User: The target is antibiotic biosynthesis monooxygenase from Desulfovibrionaceae.

Target sequence: MIIVNATMQAATGKEKELEEILLELVKGTATEEGAVEYRLHKFADATGKYRFYEKFKDQKAFDFHCETDHFKTLFSKLGPLLAEEAVLDKLELIDSIPESK

Starting minibinder: SFYSYIVFSFFAYRSRFRNLAEESGGITKEERRALFLQMHSVYPAVLLSDPKTEEERERIKREFHREQEKIIASAIALVKAKQ

Backbone model:
């Protein structure tokens, strides 16, 4: 299981355009068999700040994700829309509550 | 893989660049964003490329790293000019 947080701050005036690109990434990633979770969040207390919570079956699934046309095209458009460098955090699951609750 | 390597190298160089800027104590927010945009500018051609052989992939990796090192060198020069 590959677990990643990706955090992005929109440049001033680019908030809507960034959100549209990120929504297209969700749409494209939904077609990938190896994508287990791909959740786009907007920060409740910050304007134009977004975070993906991503889970892929394994490294091969994550490599496939980076190789898709939808990822390569949309990722290459992101830089001018960001106020600063995106942050990628690789995570390991330690514990969780049952999902059936 | 080739594209996941390119994506992860972006974050590796970003971390190195951020640490350099913090250690220097001296680039403005505007300068930092300009350097970030320069670093990102090398990605579209690489990510939209379609290399068919390992030889092509290795050539693209070498050129990609060369361009990134030029941008890092310009960031170092900018900091030195402020001392």
């Amino acid at each position: 299981m590959i677990i990643v947080n990706a955090t992005m701050q929109a440049a001033t005036g680019k908030e809507k355009e960034l959100e549209e690109i990120l929504l297209e990434l969700v749409k494209g990633t939904a077609t990938e068999e190896g994508a287990v979770e791909y959740r786009l969040h907007k920060f409740a207390d910050a304007t134009g700040k977004y975070r993906f919570y991503e889970k892929f079956k394994d490294q091969k699934a994550f490599d496939f994700h980076c190789e898709t046309d939808h990822f390569k095209t949309l990722f290459s458009k992101l830089g001018p829309l960001l106020a600063e460098e995106a942050v990628l955090d690789k995570l390991e699951l330690i514990d969780s509550i049952p999902e059936s609750k | 893989s080739f594209y996941s390597y390119i994506v992860f190298s972006f974050f590796a160089y970003r971390s190195r660049f951020r640490n350099l800027a913090e250690e220097s104590g001296g680039i403005t927010k505007e300068e930092r964003r300009a350097l970030f945009l320069q670093m990102h500018s090398v990605y579209p051609a690489v990510l939209l490329s379609d290399p068919k052989t390992e030889e092509e992939r290795e050539r693209i990796k070498r050129e990609f790293h060369r361009e990134q090192e030029k941008i890092i060198a310009s960031a170092i020069a900018l900091v030195k000019a402020k001392q």

All structures and binding outcomes here are computed, not measured.

What does binder Arg14 to Thr do?

Reply: Arg14, in the binder's first helix, touches target Glu85 and Val87. The replacement is predicted to improve binding and is carried forward. Thr keeps the Glu85 contact, and binder Arg18 now reaches both target residues, perhaps because a shorter, uncharged neighbor leaves it room.

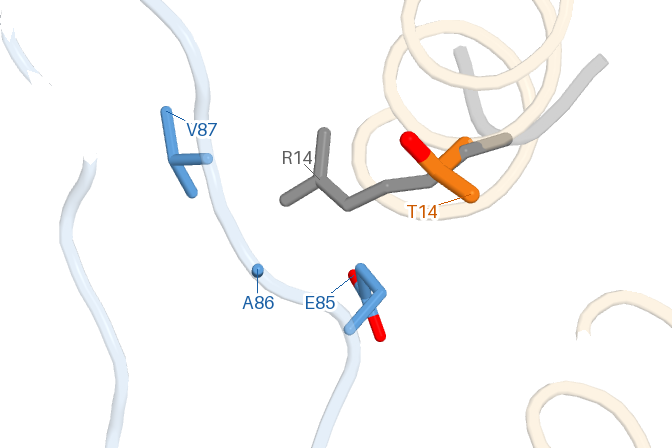
Binder Arg14 to Thr, with the old side chain gray, the new one orange and target Glu85, Ala86 and Val87 blue. Only one of the repeated predictions is pictured each time, with dashes for its possible hydrogen bonds; the text follows the consensus of the predictions, so the two can differ.

User: And binder His40 to Tyr?

Reply: His40, in the second helix, touches target Ser76 and hydrogen-bonds to the backbone of Phe75 and Gly79. Predicted binding is about the same, so His stays. Tyr bonds to the backbone of target Ala86 instead, which may compensate.

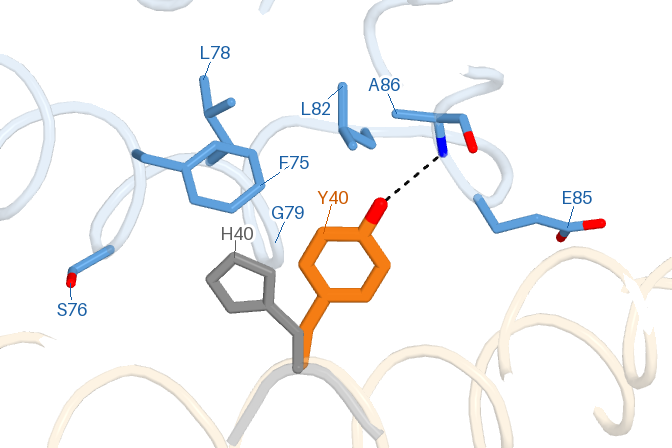
Binder His40 to Tyr near target Phe75, Gly79 and Ala86.

User: What about binder Val7 to Met with Arg33 to Ile?

Reply: Val7, in the first helix, contacts target Cys66 and Phe71. Arg33, in the second, touches target Ala83 and hydrogen-bonds to the backbone of Pro80 and Leu82. The pair is predicted to destabilize the complex and is dropped. Met adds target Phe62, while Ile loses the backbone bonds. Either replacement could be responsible.

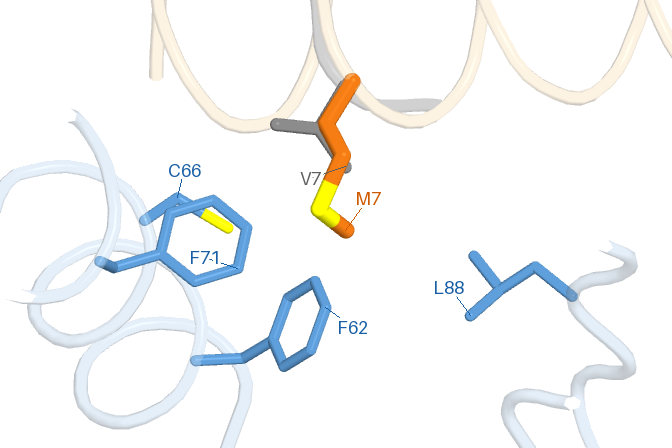
Binder Val7 to Met beside target Phe62, Cys66 and Phe71.

User: How do binder Leu37 to Pro and Tyr43 to Trp fare together?

Reply: These second-helix residues touch target Gly79 and Phe75, respectively. The combination is predicted to impair binding and is set aside. Trp still meets Phe75, but Pro has no steady contact, and binder Arg33 and His40 lose some bonding to the target backbone. Proline may distort the helix, though its effect is not isolated.

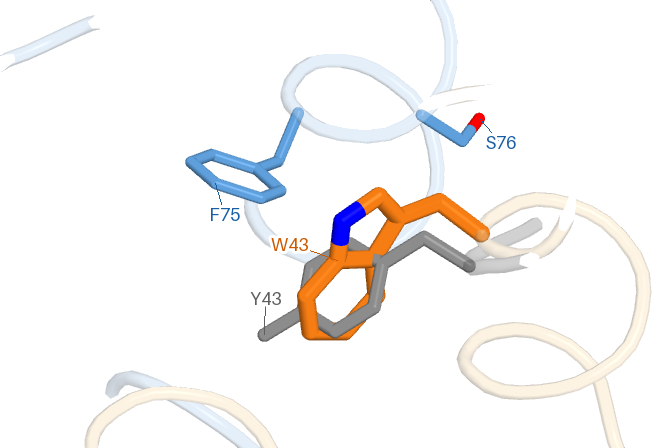
Binder Tyr43 to Trp beside target Phe75 and Ser76.

User: And binder Leu48 to Trp?

Reply: Leu48, in the second helix, rests against target Lys72. Predicted stability hardly changes, so Leu remains. Trp also reaches target Asp69 and Thr73, but binder Leu47 loses target Phe75, possibly cancelling any gain.

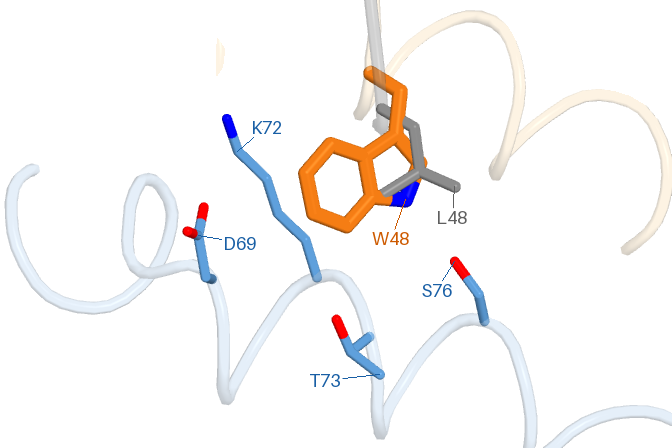
Binder Leu48 to Trp near target Asp69, Lys72 and Thr73.

User: What about its neighbor, binder Leu47 to Arg?

Reply: Leu47 lies against target Lys72 and Phe75. Binding is predicted to stay level, and Leu is retained. Arg keeps Lys72 and exchanges the Phe75 contact for a hydrogen bond to target Thr73, apparently an even trade.

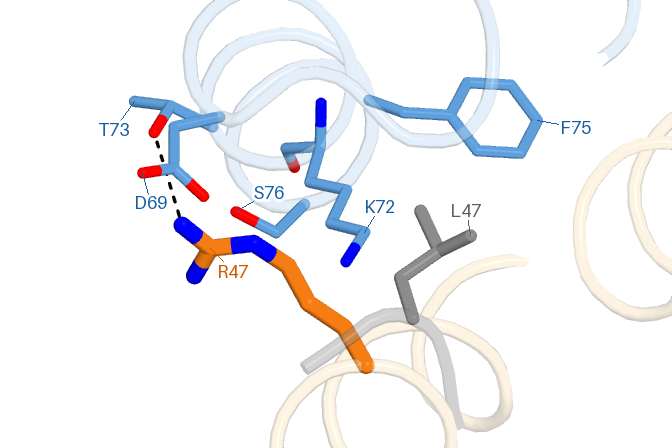
Binder Leu47 to Arg near target Lys72, Thr73 and Phe75.

User: What happens with binder Tyr3 to Ile plus Arg33 to Tyr?

Reply: Tyr3, in the first helix, touches target Cys66, Glu67 and Lys72, while Arg33 bonds to target Pro80 and Leu82. Together the replacements are predicted to destabilize the complex, so neither is kept. Ile retains its partners and adds a bond from its backbone to Glu67. However, the Leu82 bond disappears and binder Leu37 leaves target Gly79. Those losses may matter, but neither replacement can be blamed alone.

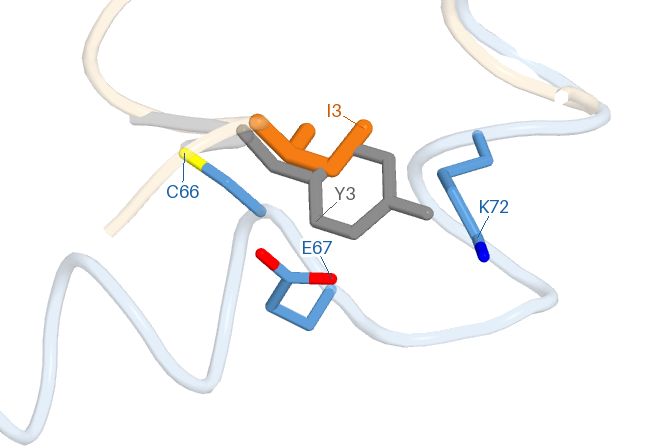
Binder Tyr3 to Ile beside target Cys66, Glu67 and Lys72.

User: And binder Ser49 to Glu?

Reply: Ser49 sits in a loop without lasting target contact. Predicted binding is essentially unchanged, so Ser stays. Glu finds no partner either, and binder Leu47 loses target Phe75 at no evident cost.

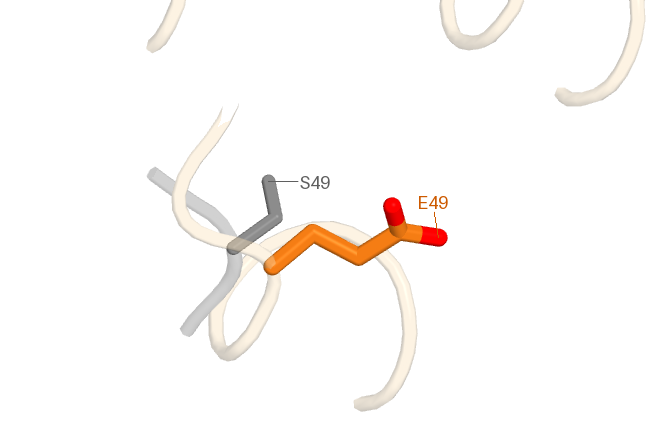
Binder Ser49 to Glu, with no target residue close enough to draw.

User: How about binder Tyr3 to Ala with Ser49 to Gln?

Reply: Tyr3 contacts target Cys66, Glu67 and Lys72, while Ser49 has no steady partner. The complex is predicted to be about as stable, and the best design so far stands. Ala loses Lys72 but bonds to Glu67 through its backbone, binder Ser1 loses its own Glu67 bond, and Gln stays unengaged. The aromatic ring seems dispensable.

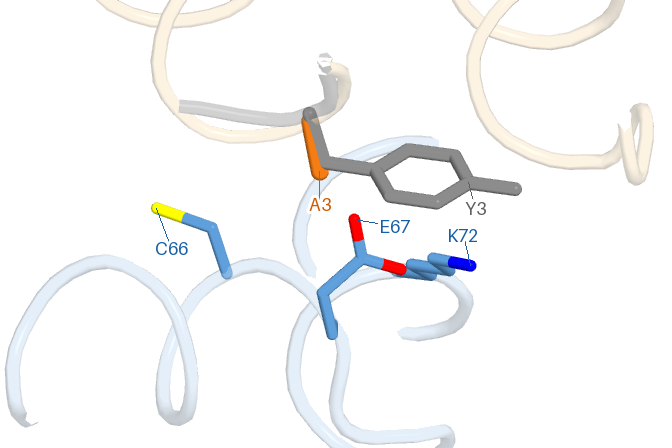
Binder Tyr3 to Ala beside target Cys66, Glu67 and Lys72.

User: What do binder Phe8 to Ile and Pro44 to Ala do together?

Reply: Phe8, in the first helix, touches target Phe62, Leu88 and Lys90. Pro44, in the second, touches target Ser76. The pair is predicted to stabilize the complex greatly, giving the best design so far. Ile keeps only Phe62, and Ala keeps Ser76. Binder Leu48 now reaches Ser76 too, and binder His40 shifts a bond from the backbone of target Phe75 to that of Ser76. Removing proline may relax the helix, or Ile may fit more easily, but their contributions cannot be separated.

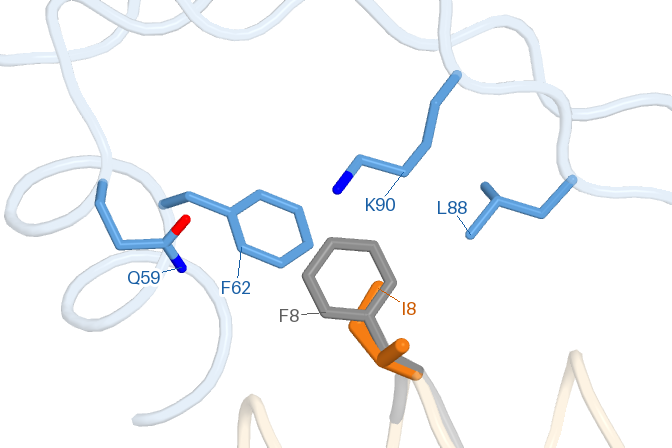
Binder Phe8 to Ile near target Phe62, Leu88 and Lys90.

User: And binder Thr14 to Lys?

Reply: Thr14 touches target Glu85. The replacement is predicted to impair binding severely, so Thr stays. Lys still meets Glu85, but binder Phe17 and Arg18 lose it, and Arg18 also loses target Val87. New contacts with target Phe75 do not make up the difference. As with Arg, a long, positive side chain here may displace Arg18.

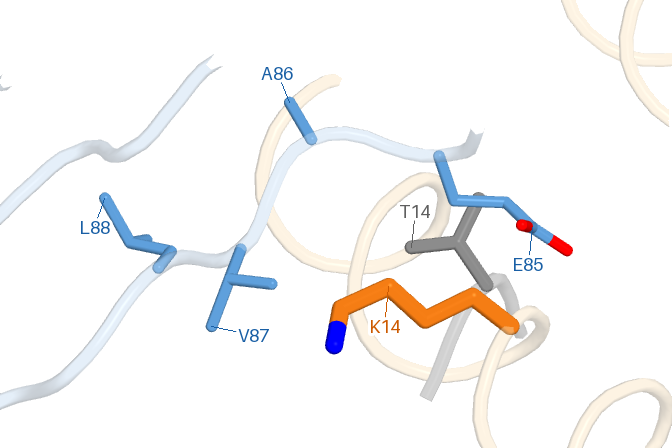
Binder Thr14 to Lys near target Glu85 and Val87.

User: What about binder Ser1 to Trp?

Reply: This terminal residue hydrogen-bonds to target Asp63 and Glu67. Little change in binding is predicted, and Ser remains. Trp only grazes both, while binder Leu47 gains target Ser76. The terminal bonds may contribute little.

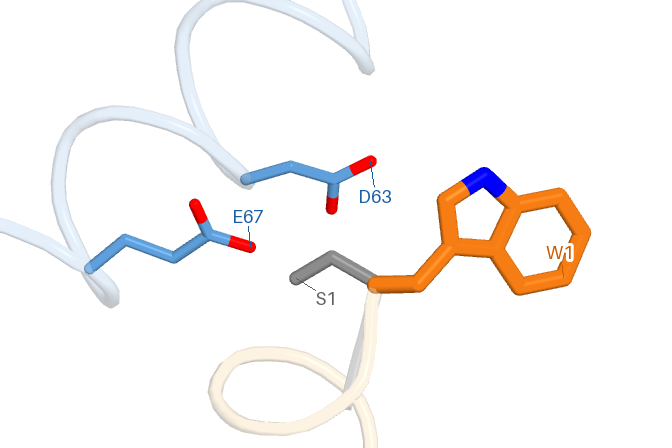
Binder Ser1 to Trp beside target Asp63 and Glu67.

User: And binder Arg33 to Val?

Reply: Arg33 bonds to the target backbone at Pro80 and Leu82 and touches Ala83. Predicted stability holds steady, so Arg stays. Val keeps only Ala83, while binder Phe11 gains target Val87. The bonds look optional here, which cautions against blaming position 33 for the earlier paired results.

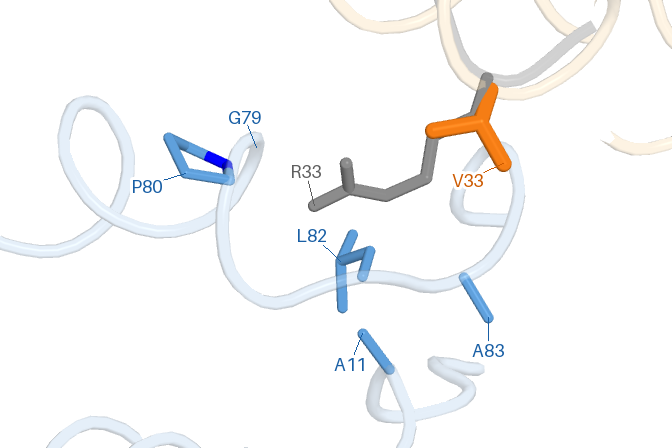
Binder Arg33 to Val near target Pro80, Leu82 and Ala83.

User: How does binder His40 to Leu fare?

Reply: His40 now bonds to the backbone of target Ser76 and Gly79 and touches Leu78. This replacement is predicted to destabilize the complex sharply and is discarded. Leu contacts only target Phe75, binder Phe36 loses Gly79, and binder Ala44 and Leu48 lose Ser76. Since Tyr is tolerated in an earlier design, the position probably needs a side chain that can hydrogen-bond to the target backbone.

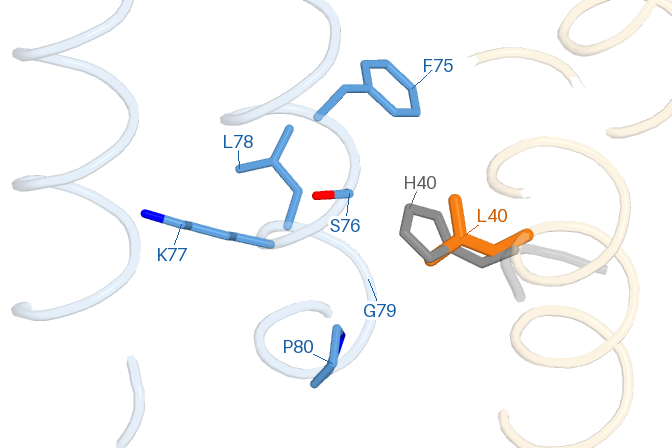
Binder His40 to Leu near target Phe75, Ser76, Leu78 and Gly79.

User: What about binder Arg18 to Met?

Reply: Arg18, in the first helix, lies against target Glu85 and Val87. The replacement is predicted to impair binding greatly, so Arg is retained. Met merely brushes Glu85, suggesting that length without positive charge is insufficient beside this acidic target loop.

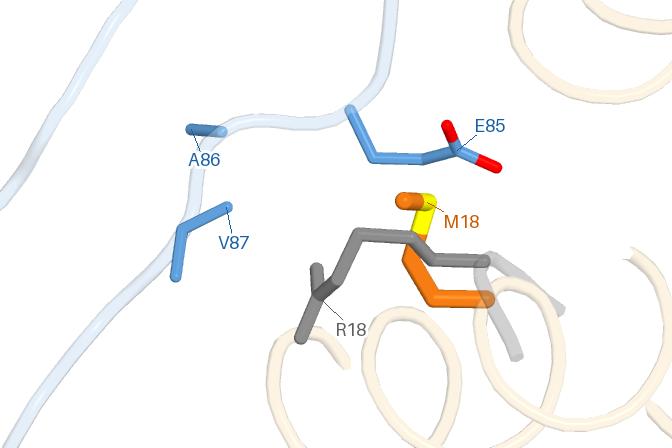
Binder Arg18 to Met beside target Glu85, Ala86 and Val87.

User: And binder Tyr43 to Val?

Reply: Tyr43 contacts target Phe75. Val is predicted to improve binding, making this the best design so far. It scarcely reaches Phe75, but binder Phe10 now settles against that residue, and binder His40 bonds to its backbone instead of that of target Ser76. The smaller side chain may let its neighbors fit better.

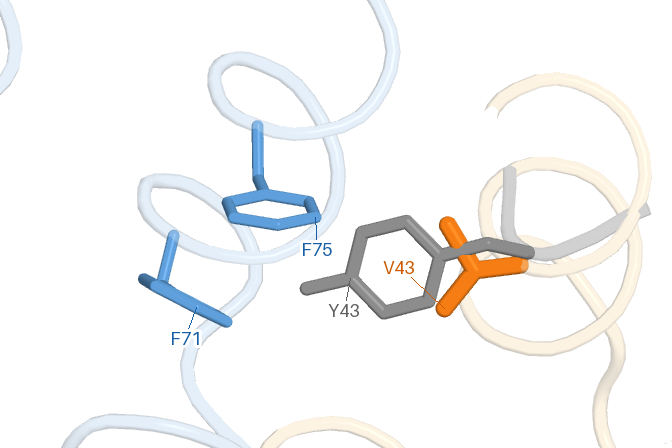
Binder Tyr43 to Val near target Phe71 and Phe75.

User: What does binder Phe10 to Met do?

Reply: Phe10 meets target Phe75 from the first helix. The replacement is predicted to destabilize the complex, so Phe stays. Met and binder Val43 both contact Phe75, but binder Val7 loses target Cys66. A rigid aromatic ring may suit Phe75 better than a flexible chain.

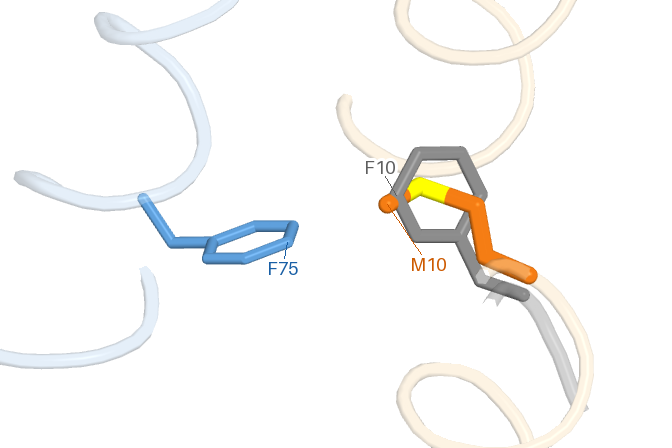
Binder Phe10 to Met beside target Phe75.

User: Which design is best overall, and what does this target want?

Reply: The best design combines Phe8 to Ile, Arg14 to Thr, Tyr43 to Val and Pro44 to Ala, which together are predicted to improve binding greatly over the start.

Final sequence: SFYSYIVISFFAYTSRFRNLAEESGGITKEERRALFLQMHSVVAAVLLSDPKTEEERERIKREFHREQEKIIASAIALVKAKQ

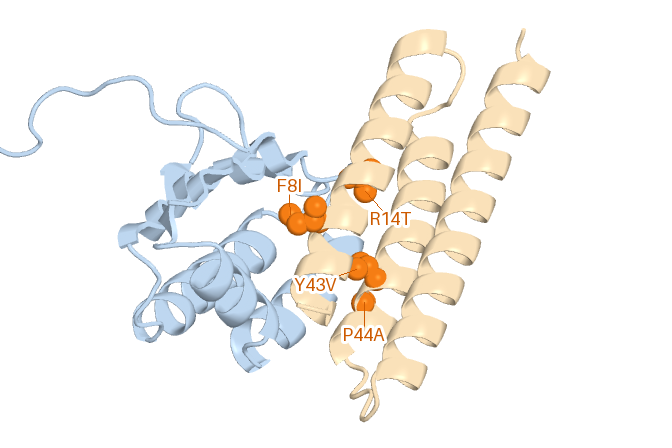
The whole final complex, with the target pale blue, the binder pale orange and the side chains that differ from the start as orange spheres.

The predictions favor a positive side chain at binder position 18, where Arg forms salt bridges with target Glu84 and Glu85 in the final model, with a small, neutral neighbor at 14. They also favor a hydrogen-bonding residue at binder position 40, facing the target backbone, and an aromatic ring at 10 against target Phe75, with a compact residue at 43. Binder Ile8 and Ala44 are favored as a pair, while positions 1, 3, 33 and 47 to 49 each tolerate some change.

They argue against long, positive side chains at binder position 14, purely hydrophobic ones at 18 or 40, and Met at 10. Proline within the second helix also looks best avoided, though that evidence comes only from paired replacements.